The binder covers a patch of loops and short helical stretches on its target, a phage protein from bacteria. The surface is a mixture of polar side chains, charges of both signs and exposed hydrophobic groups.

Target sequence, possibly one domain of the protein: MHNNNEFNKKLKDFIGSDKRMALVKGYVNEYKLTTVLRALNNSDYTKGTIHTRSIGNLKQIVDNRIIPKNITQNTIFKLSNLTLEVNLYERNTIYHGDFAIYYPVESALIIETDTPRLINHINNNPVQKIFIITTNDWSFNTLELEKIVDETIIYDLKQEDPKQYEILYKNKHGKLPY

Starting binder, a 70-residue minibinder: VSDVEVMELIDKAVERVVRQGESQKVVFQEFLNEVRRLSGGKRLGPFTEEELLKLFVVLARNVNPAFEPQ

Predicted complex (target, then binder):
Amino acid sequence: MHNNNEFNKKLKDFIGSDKRMALVKGYVNEYKLTTVLRALNNSDYTKGTIHTRSIGNLKQIVDNRIIPKNITQNTIFKLSNLTLEVNLYERNTIYHGDFAIYYPVESALIIETDTPRLINHINNNPVQKIFIITTNDWSFNTLELEKIVDETIIYDLKQEDPKQYEILYKNKHGKLPY
Amino acid sequence: VSDVEVMELIDKAVERVVRQGESQKVVFQEFLNEVRRLSGGKRLGPFTEEELLKLFVVLARNVNPAFEPQ
Repeated sequence: MHNNNEFNKKLKDFIGSDKRMALVKGYVNEYKLTTVLRALNNSDYTKGTIHTRSIGNLKQIVDNRIIPKNITQNTIFKLSNLTLEVNLYERNTIYHGDFAIYYPVESALIIETDTPRLINHINNNPVQKIFIITTNDWSFNTLELEKIVDETIIYDLKQEDPKQYEILYKNKHGKLPY
Repeated sequence: VSDVEVMELIDKAVERVVRQGESQKVVFQEFLNEVRRLSGGKRLGPFTEEELLKLFVVLARNVNPAFEPQ
């Protein structure tokens, strides 16, 4: 169980701030998304979208108690106090609600034109909070995103659980981006 | 071949990555063969064959971080 008070505090502070866009990184997969959703559930925000490249992939990553297994494009569902909709990355040109989540962001960044397209998509989005969330951090370089977001929020596995970090480091043969 | 059909192909292959008894190498090779058959060396929607393989590997590693295409 992840009891990262610093990560949770940074998410809460970001949600309560005037900042609009956060990049959420860390060497934990589902926990980043579920913690963002939990923080939003405890806020005044109630309605948002999750943007993804593949709804099938999203349903494979995330527990079906969070993302129901029967959802398709534009299905609206409830998660506690939140009303959520899952959309394919390139299919929704109109945003509704309080927030938008892009997860997993690696799948949205495959071809050379994807980064400027994602940025333009975000810049035309009128929602109050945007979360760009990674899954496995080692599959792409986030430096360009880090430069454009208002805040980068990291679950620091090395600090929070050094034993698990060492296991991961060995499994990746020392090839971790941070 | 439409963008929808391309994503359906990838989603089916990714589902096989987590299926017990499936060889990761076989899943990858069969996906590669199908991409090559459909594309004929050209683009499928906005993607080249190489980009589709990259996308597949990214999505496969999201469900199985240990996934190796070879």

All structures and binding changes here are computed predictions, not experimental observations.

At the start, the binder's first helix meets target R53 and S54, and a binder loop rests on target I110 and I111. The third helix runs from these isoleucines toward target N29, N57 and T135. Each candidate carries one mutation and is compared with the template, the best design so far.

What happens when N62M puts a methionine in the binder's third helix?

Prediction: The candidate scores below the template. Binder N62 hydrogen-bonds to target N57 and T135, makes a backbone hydrogen bond with target N29, and lies against target I61 and P104. With methionine, the binder cannot be placed reliably. A longer, nonpolar side chain probably cannot stand in for the amide in this polar network.

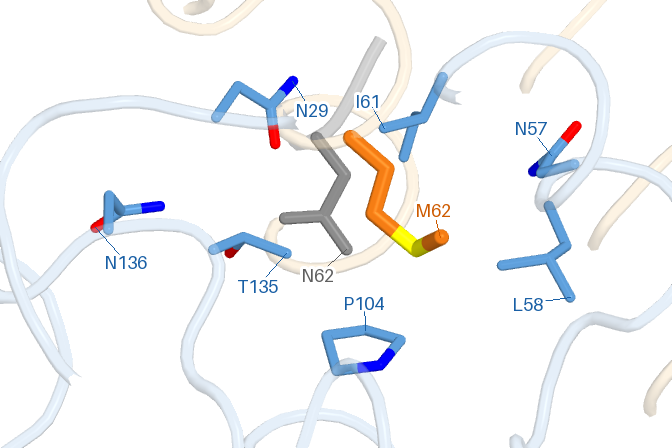
N62M near target N29, N57, I61 and T135, with the old side chain gray, the new one orange and target residues blue. These views use one predicted model apiece and draw its polar contacts as dashes; the text counts only contacts that most of the models share.

How does D3Q, which removes a negative charge early in the binder's first helix, affect the design?

Prediction: It is predicted to bind far worse. Binder D3 has no stable contact with the target, yet the glutamine version has no dependable bound arrangement. The contacts do not explain the loss.

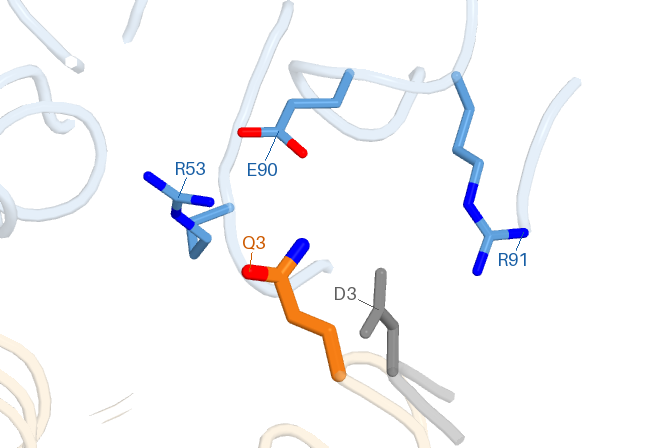
D3Q laid onto the earlier design's pose, near target R53, E90 and R91.

In the binder's loop, F47N trades an aromatic ring for a small amide. What follows?

Prediction: The mutation is predicted to be harmless, with no real gain, so the template keeps F47. The ring rests on target I110 and I111, whereas asparagine finds no lasting partner. Elsewhere, binder M7 and L55 lose some packing, while binder D11 and R19 gain hydrogen bonds to the target backbone. These changes may offset one another.

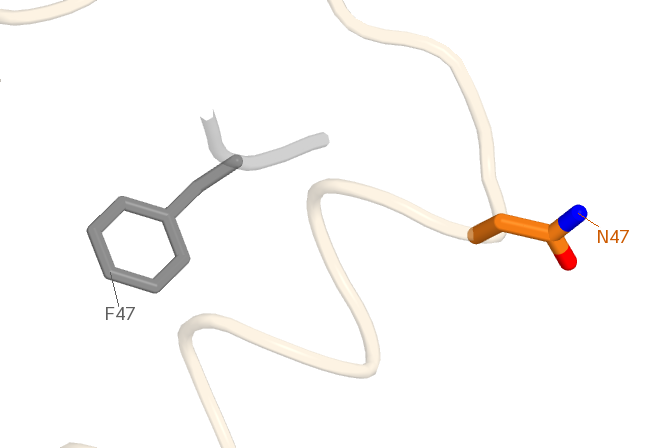
F47N with the old binder laid onto the new pose and no target residue close enough to draw.

What does a valine do in the binder's first helix, as D11V?

Prediction: This candidate scores about level with the template and is not kept. Binder D11 hydrogen-bonds to target S54. Valine instead sits against target G56, N57 and Q60, with a backbone hydrogen bond to Q60, which binder R19 now also reaches. The new contacts seem to make up for the lost ones.

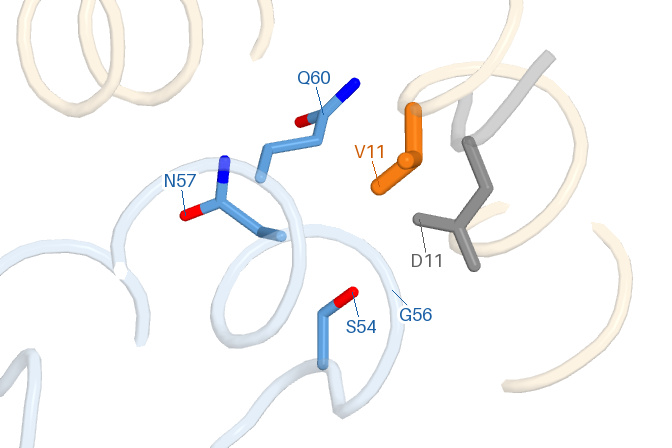
D11V beside target S54, G56, N57 and Q60.

K54I places a branched, hydrophobic side chain in the binder's third helix. How does it fare?

Prediction: The result is a much poorer predicted binder. Binder K54 only grazes target I110, and the isoleucine version has no trustworthy placement. So slight a contact cannot account for the drop. Lysine may matter to the binder's own helix, where a side chain that branches next to the backbone is generally less comfortable.

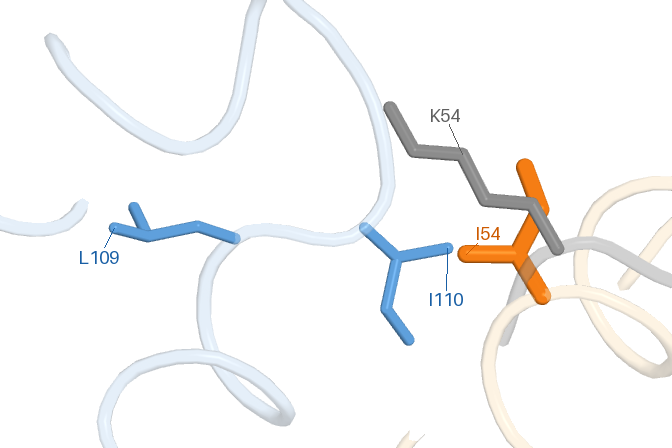
K54I with target L109 and I110.

What if D3R reverses the charge at binder position 3?

Prediction: The candidate is predicted to bind far better and becomes the template. Where aspartate has no steady partner, arginine forms a salt bridge with target D114 and lies along target R117. Binder V4 also gains packing against target E90 and R91, though binder M7 and L55 lose some of theirs. The new positive charge sits close to target R53 and R117, but the salt bridge and added packing apparently outweigh any repulsion. Since glutamine does badly here, simply removing the acid is unlikely to be the reason.

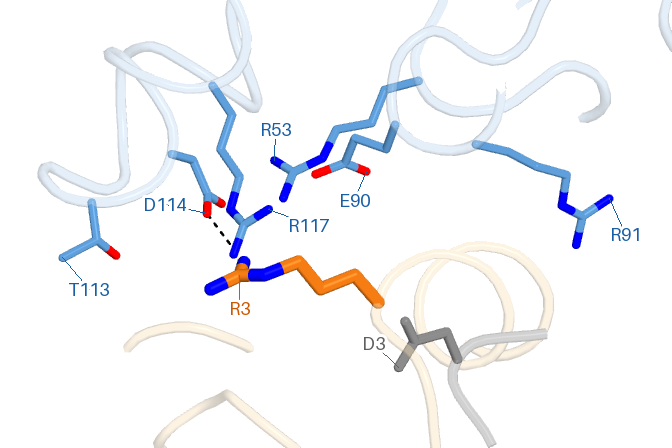
D3R among target R53, E90, R91, D114 and R117.

With R3 in the binder, what comes of E51F in the third helix?

Prediction: It scores far below the template. Binder E51 touches target I111, and phenylalanine extends that contact to target I110. However, binder R3 loses its salt bridge with target D114. A local gain in hydrophobic contact seems to cost a more valuable interaction elsewhere.

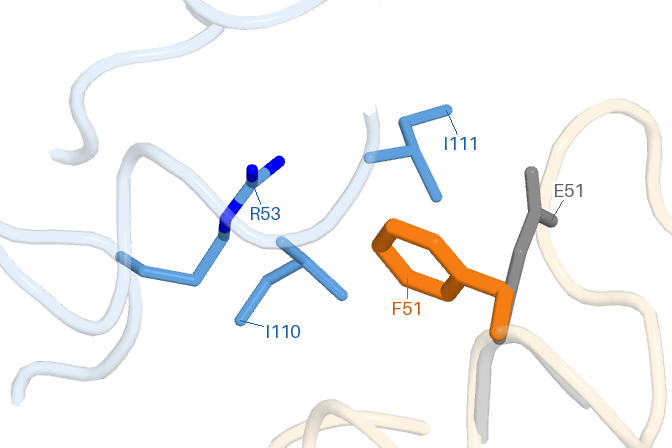
E51F with the old binder laid onto the new pose, near target R53, I110 and I111.

How does the binder respond to a proline near the start of its first helix, R3P?

Prediction: The mutation is predicted to be very harmful. Proline keeps no steady hold on the target, so the salt bridge to target D114 and the packing against target R117 disappear. Binder V4 also lets go of target E90. Relief from nearby positive charges appears to be poor compensation.

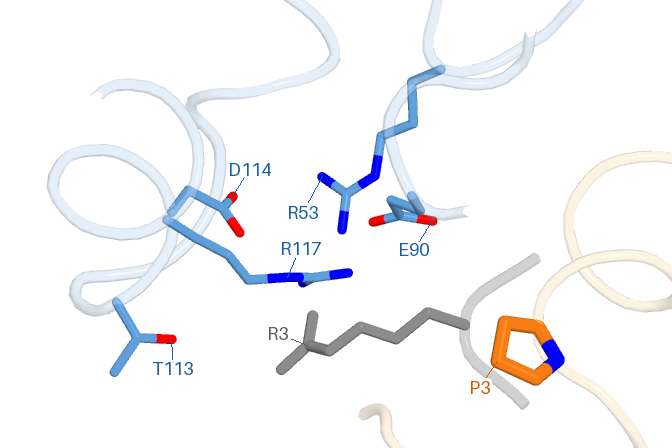
R3P near target R53, E90, D114 and R117.

L55H brings a polar ring to the binder's third helix. What is the effect?

Prediction: This design is predicted to bind much worse. Binder L55 nestles against target S107 and I111. Histidine keeps those neighbors and adds a hydrogen bond to target R53, while binder V58 loses contact with target F140. Burying a polar ring beside an isoleucine may cost more than the new bond returns.

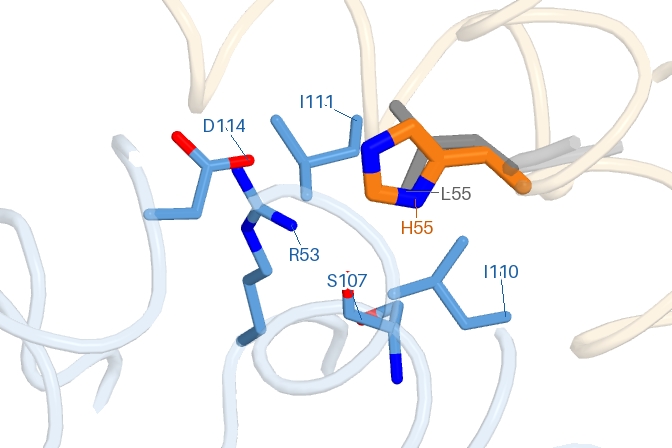
L55H beside target R53, S107, I110 and I111.

What happens when N62Q lengthens the binder's side chain by one carbon and keeps its amide?

Prediction: The candidate is a far poorer predicted binder. In this template, binder N62 hydrogen-bonds to target N57, T135 and N136 and has a backbone hydrogen bond with target N29. Glutamine leaves the binding arrangement uncertain. Together with the methionine result, this suggests that the site needs an amide at just the reach of asparagine.

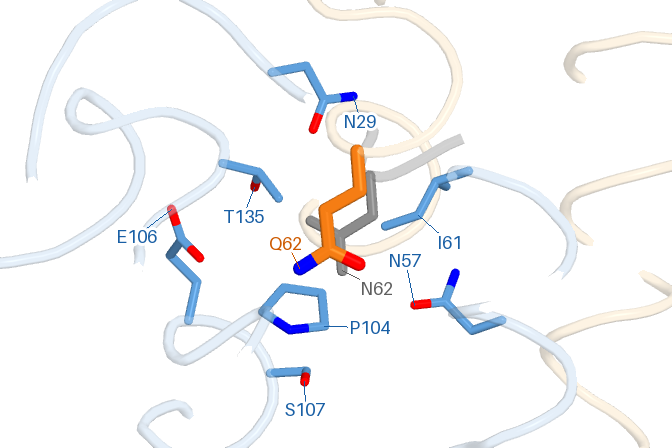
N62Q surrounded by target N29, N57, I61, P104 and T135.

Binder M7, in the first helix, faces an arginine on the target. How does M7D compare?

Prediction: It scores far below the template. Methionine lies against target R53, and aspartate forms a salt bridge with that residue while also touching target Y89. But the binder shifts, its R3 loses target D114 and R117, and its V4 loses target R91. The new charge pair probably comes at the expense of a better overall fit.

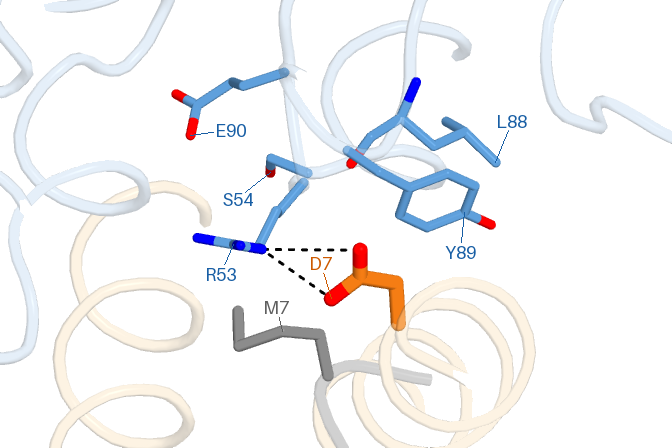
M7D with target R53, S54, L88, Y89 and E90.

F47Y adds a hydroxyl to the ring in the binder's loop. What does that do?

Prediction: The mutation is predicted to be helpful, and Y47 joins R3 in the template. Phenylalanine here contacts only target I111. Tyrosine keeps that contact, leans on target D114, and hydrogen-bonds to target R53 and D114. The ring likely holds its hydroxyl at a distance that the shorter asparagine could not span, adding polar bonds without giving up packing.

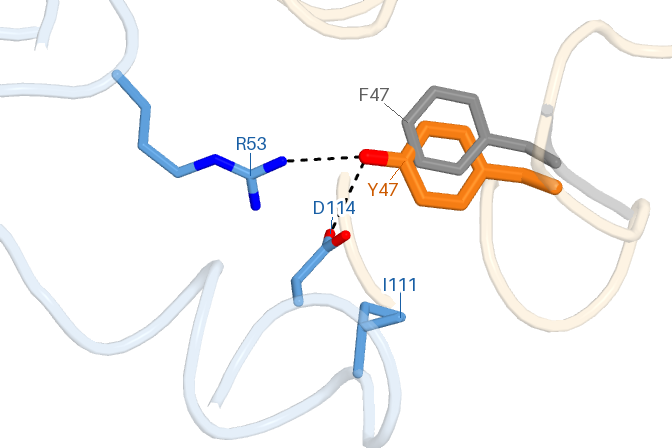
F47Y beside target R53, I111 and D114.

What results from V63Q, a longer and more polar side chain at the end of the binder's third helix?

Prediction: The candidate is predicted to bind worse. Valine and glutamine both touch target Q60. Binder R19 gains a hydrogen bond to that residue as binder D11 loses one, and binder N62 and P65 part from target P104 and N136, respectively. Glutamine may unsettle the fit of its neighbors.

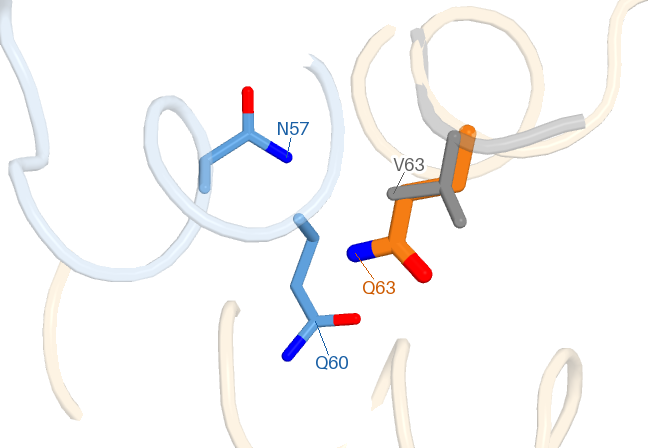
V63Q near target N57 and Q60.

How does shortening a side chain in the binder's first helix, with R19S, turn out?

Prediction: It scores about the same as the template, which retains R19. Arginine hydrogen-bonds to the backbone of target Q60, while serine only brushes that residue. The bond seems to add little, perhaps because water can readily replace it.

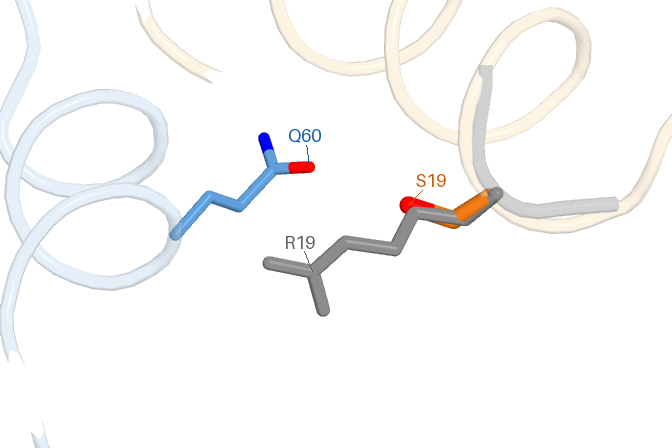
R19S with target Q60.

What follows when R3G leaves binder position 3 without a side chain?

Prediction: The candidate scores far below the template. Arginine pairs with target D114 and lies against target E90 and R117, while glycine has no lasting contact. Farther away, binder R61 and P65 lose target N136, and binder N62 loses target P104. As with proline, the loss suggests that arginine helps anchor the binder.

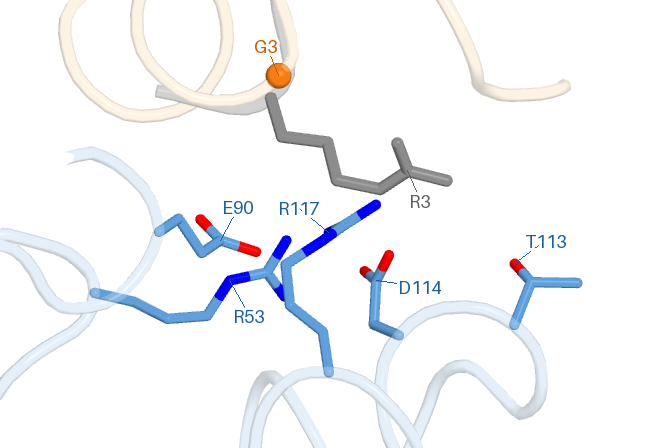
R3G near target R53, E90, D114 and R117.

Y47R swaps the aromatic residue in the binder's loop for a flexible, positive one. Where does this candidate land?

Prediction: It is a much poorer predicted binder. Tyrosine links target R53 and D114 while resting on target I111, but with arginine no reliable complex emerges. Although arginine could in principle pair with target D114, it may bring too much positive charge near target R53 and binder R3.

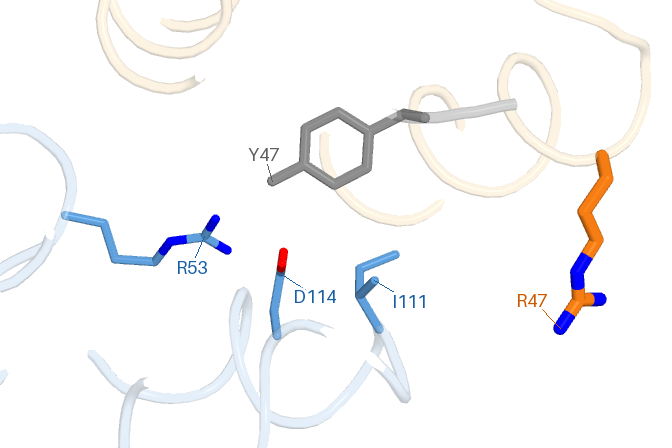
Y47R laid onto the earlier design's pose, near target R53, I111 and D114.

D11A replaces an acid in the binder's first helix with a small, nonpolar residue. How does it compare?

Prediction: This candidate is predicted to bind better and becomes the template. Aspartate sits against target G56 and N57, hydrogen-bonding to target Q60 and the backbone of N57. Alanine keeps the packing and has a backbone hydrogen bond with Q60, while binder E8 gains hydrogen bonds to target S54 and the backbone of target I55. The smaller side chain may let the helix settle closer. Valine's neutral result could reflect its greater bulk or the different template it is tried in.

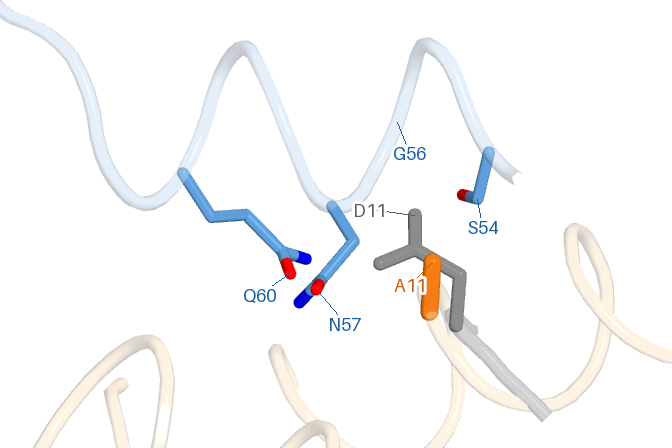
D11A beside target S54, G56, N57 and Q60.

The best design overall carries D3R, D11A and F47Y. It is predicted to bind far better than the starting binder, with a confidently modelled interface.

Final sequence: VSRVEVMELIAKAVERVVRQGESQKVVFQEFLNEVRRLSGGKRLGPYTEEELLKLFVVLARNVNPAFEPQ

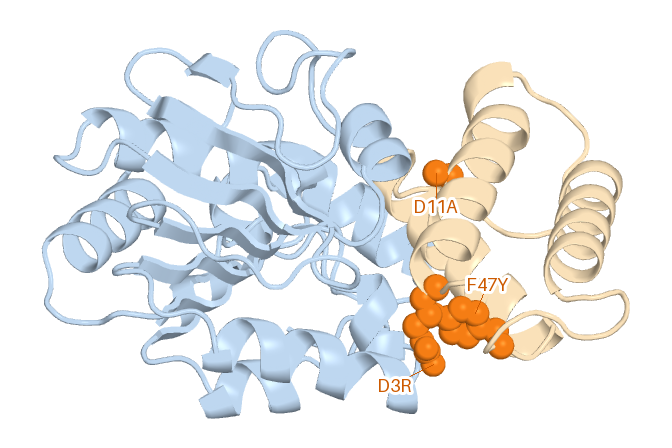
The whole final complex, with the target pale blue, the binder pale orange and the side chains from D3R, D11A and F47Y as orange spheres.

For this target, the predictions favor a binder that engages target D114 twice: through an arginine at position 3, and through a tyrosine at position 47 that also reaches target R53 and I111. At the other end of the interface, they favor asparagine at binder position 62, bonding to target N57 and T135. Alanine suits binder position 11, opposite target G56 and N57, while position 19 tolerates a smaller residue.

They also favor keeping binder M7, L55 and V63 nonpolar, and leaving binder E51 and K54 in place. They argue against losing the arginine at position 3, adding one at 47, or lengthening the side chain at 62. A new salt bridge, hydrogen bond or hydrophobic contact is no assurance of better predicted binding when other contacts give way.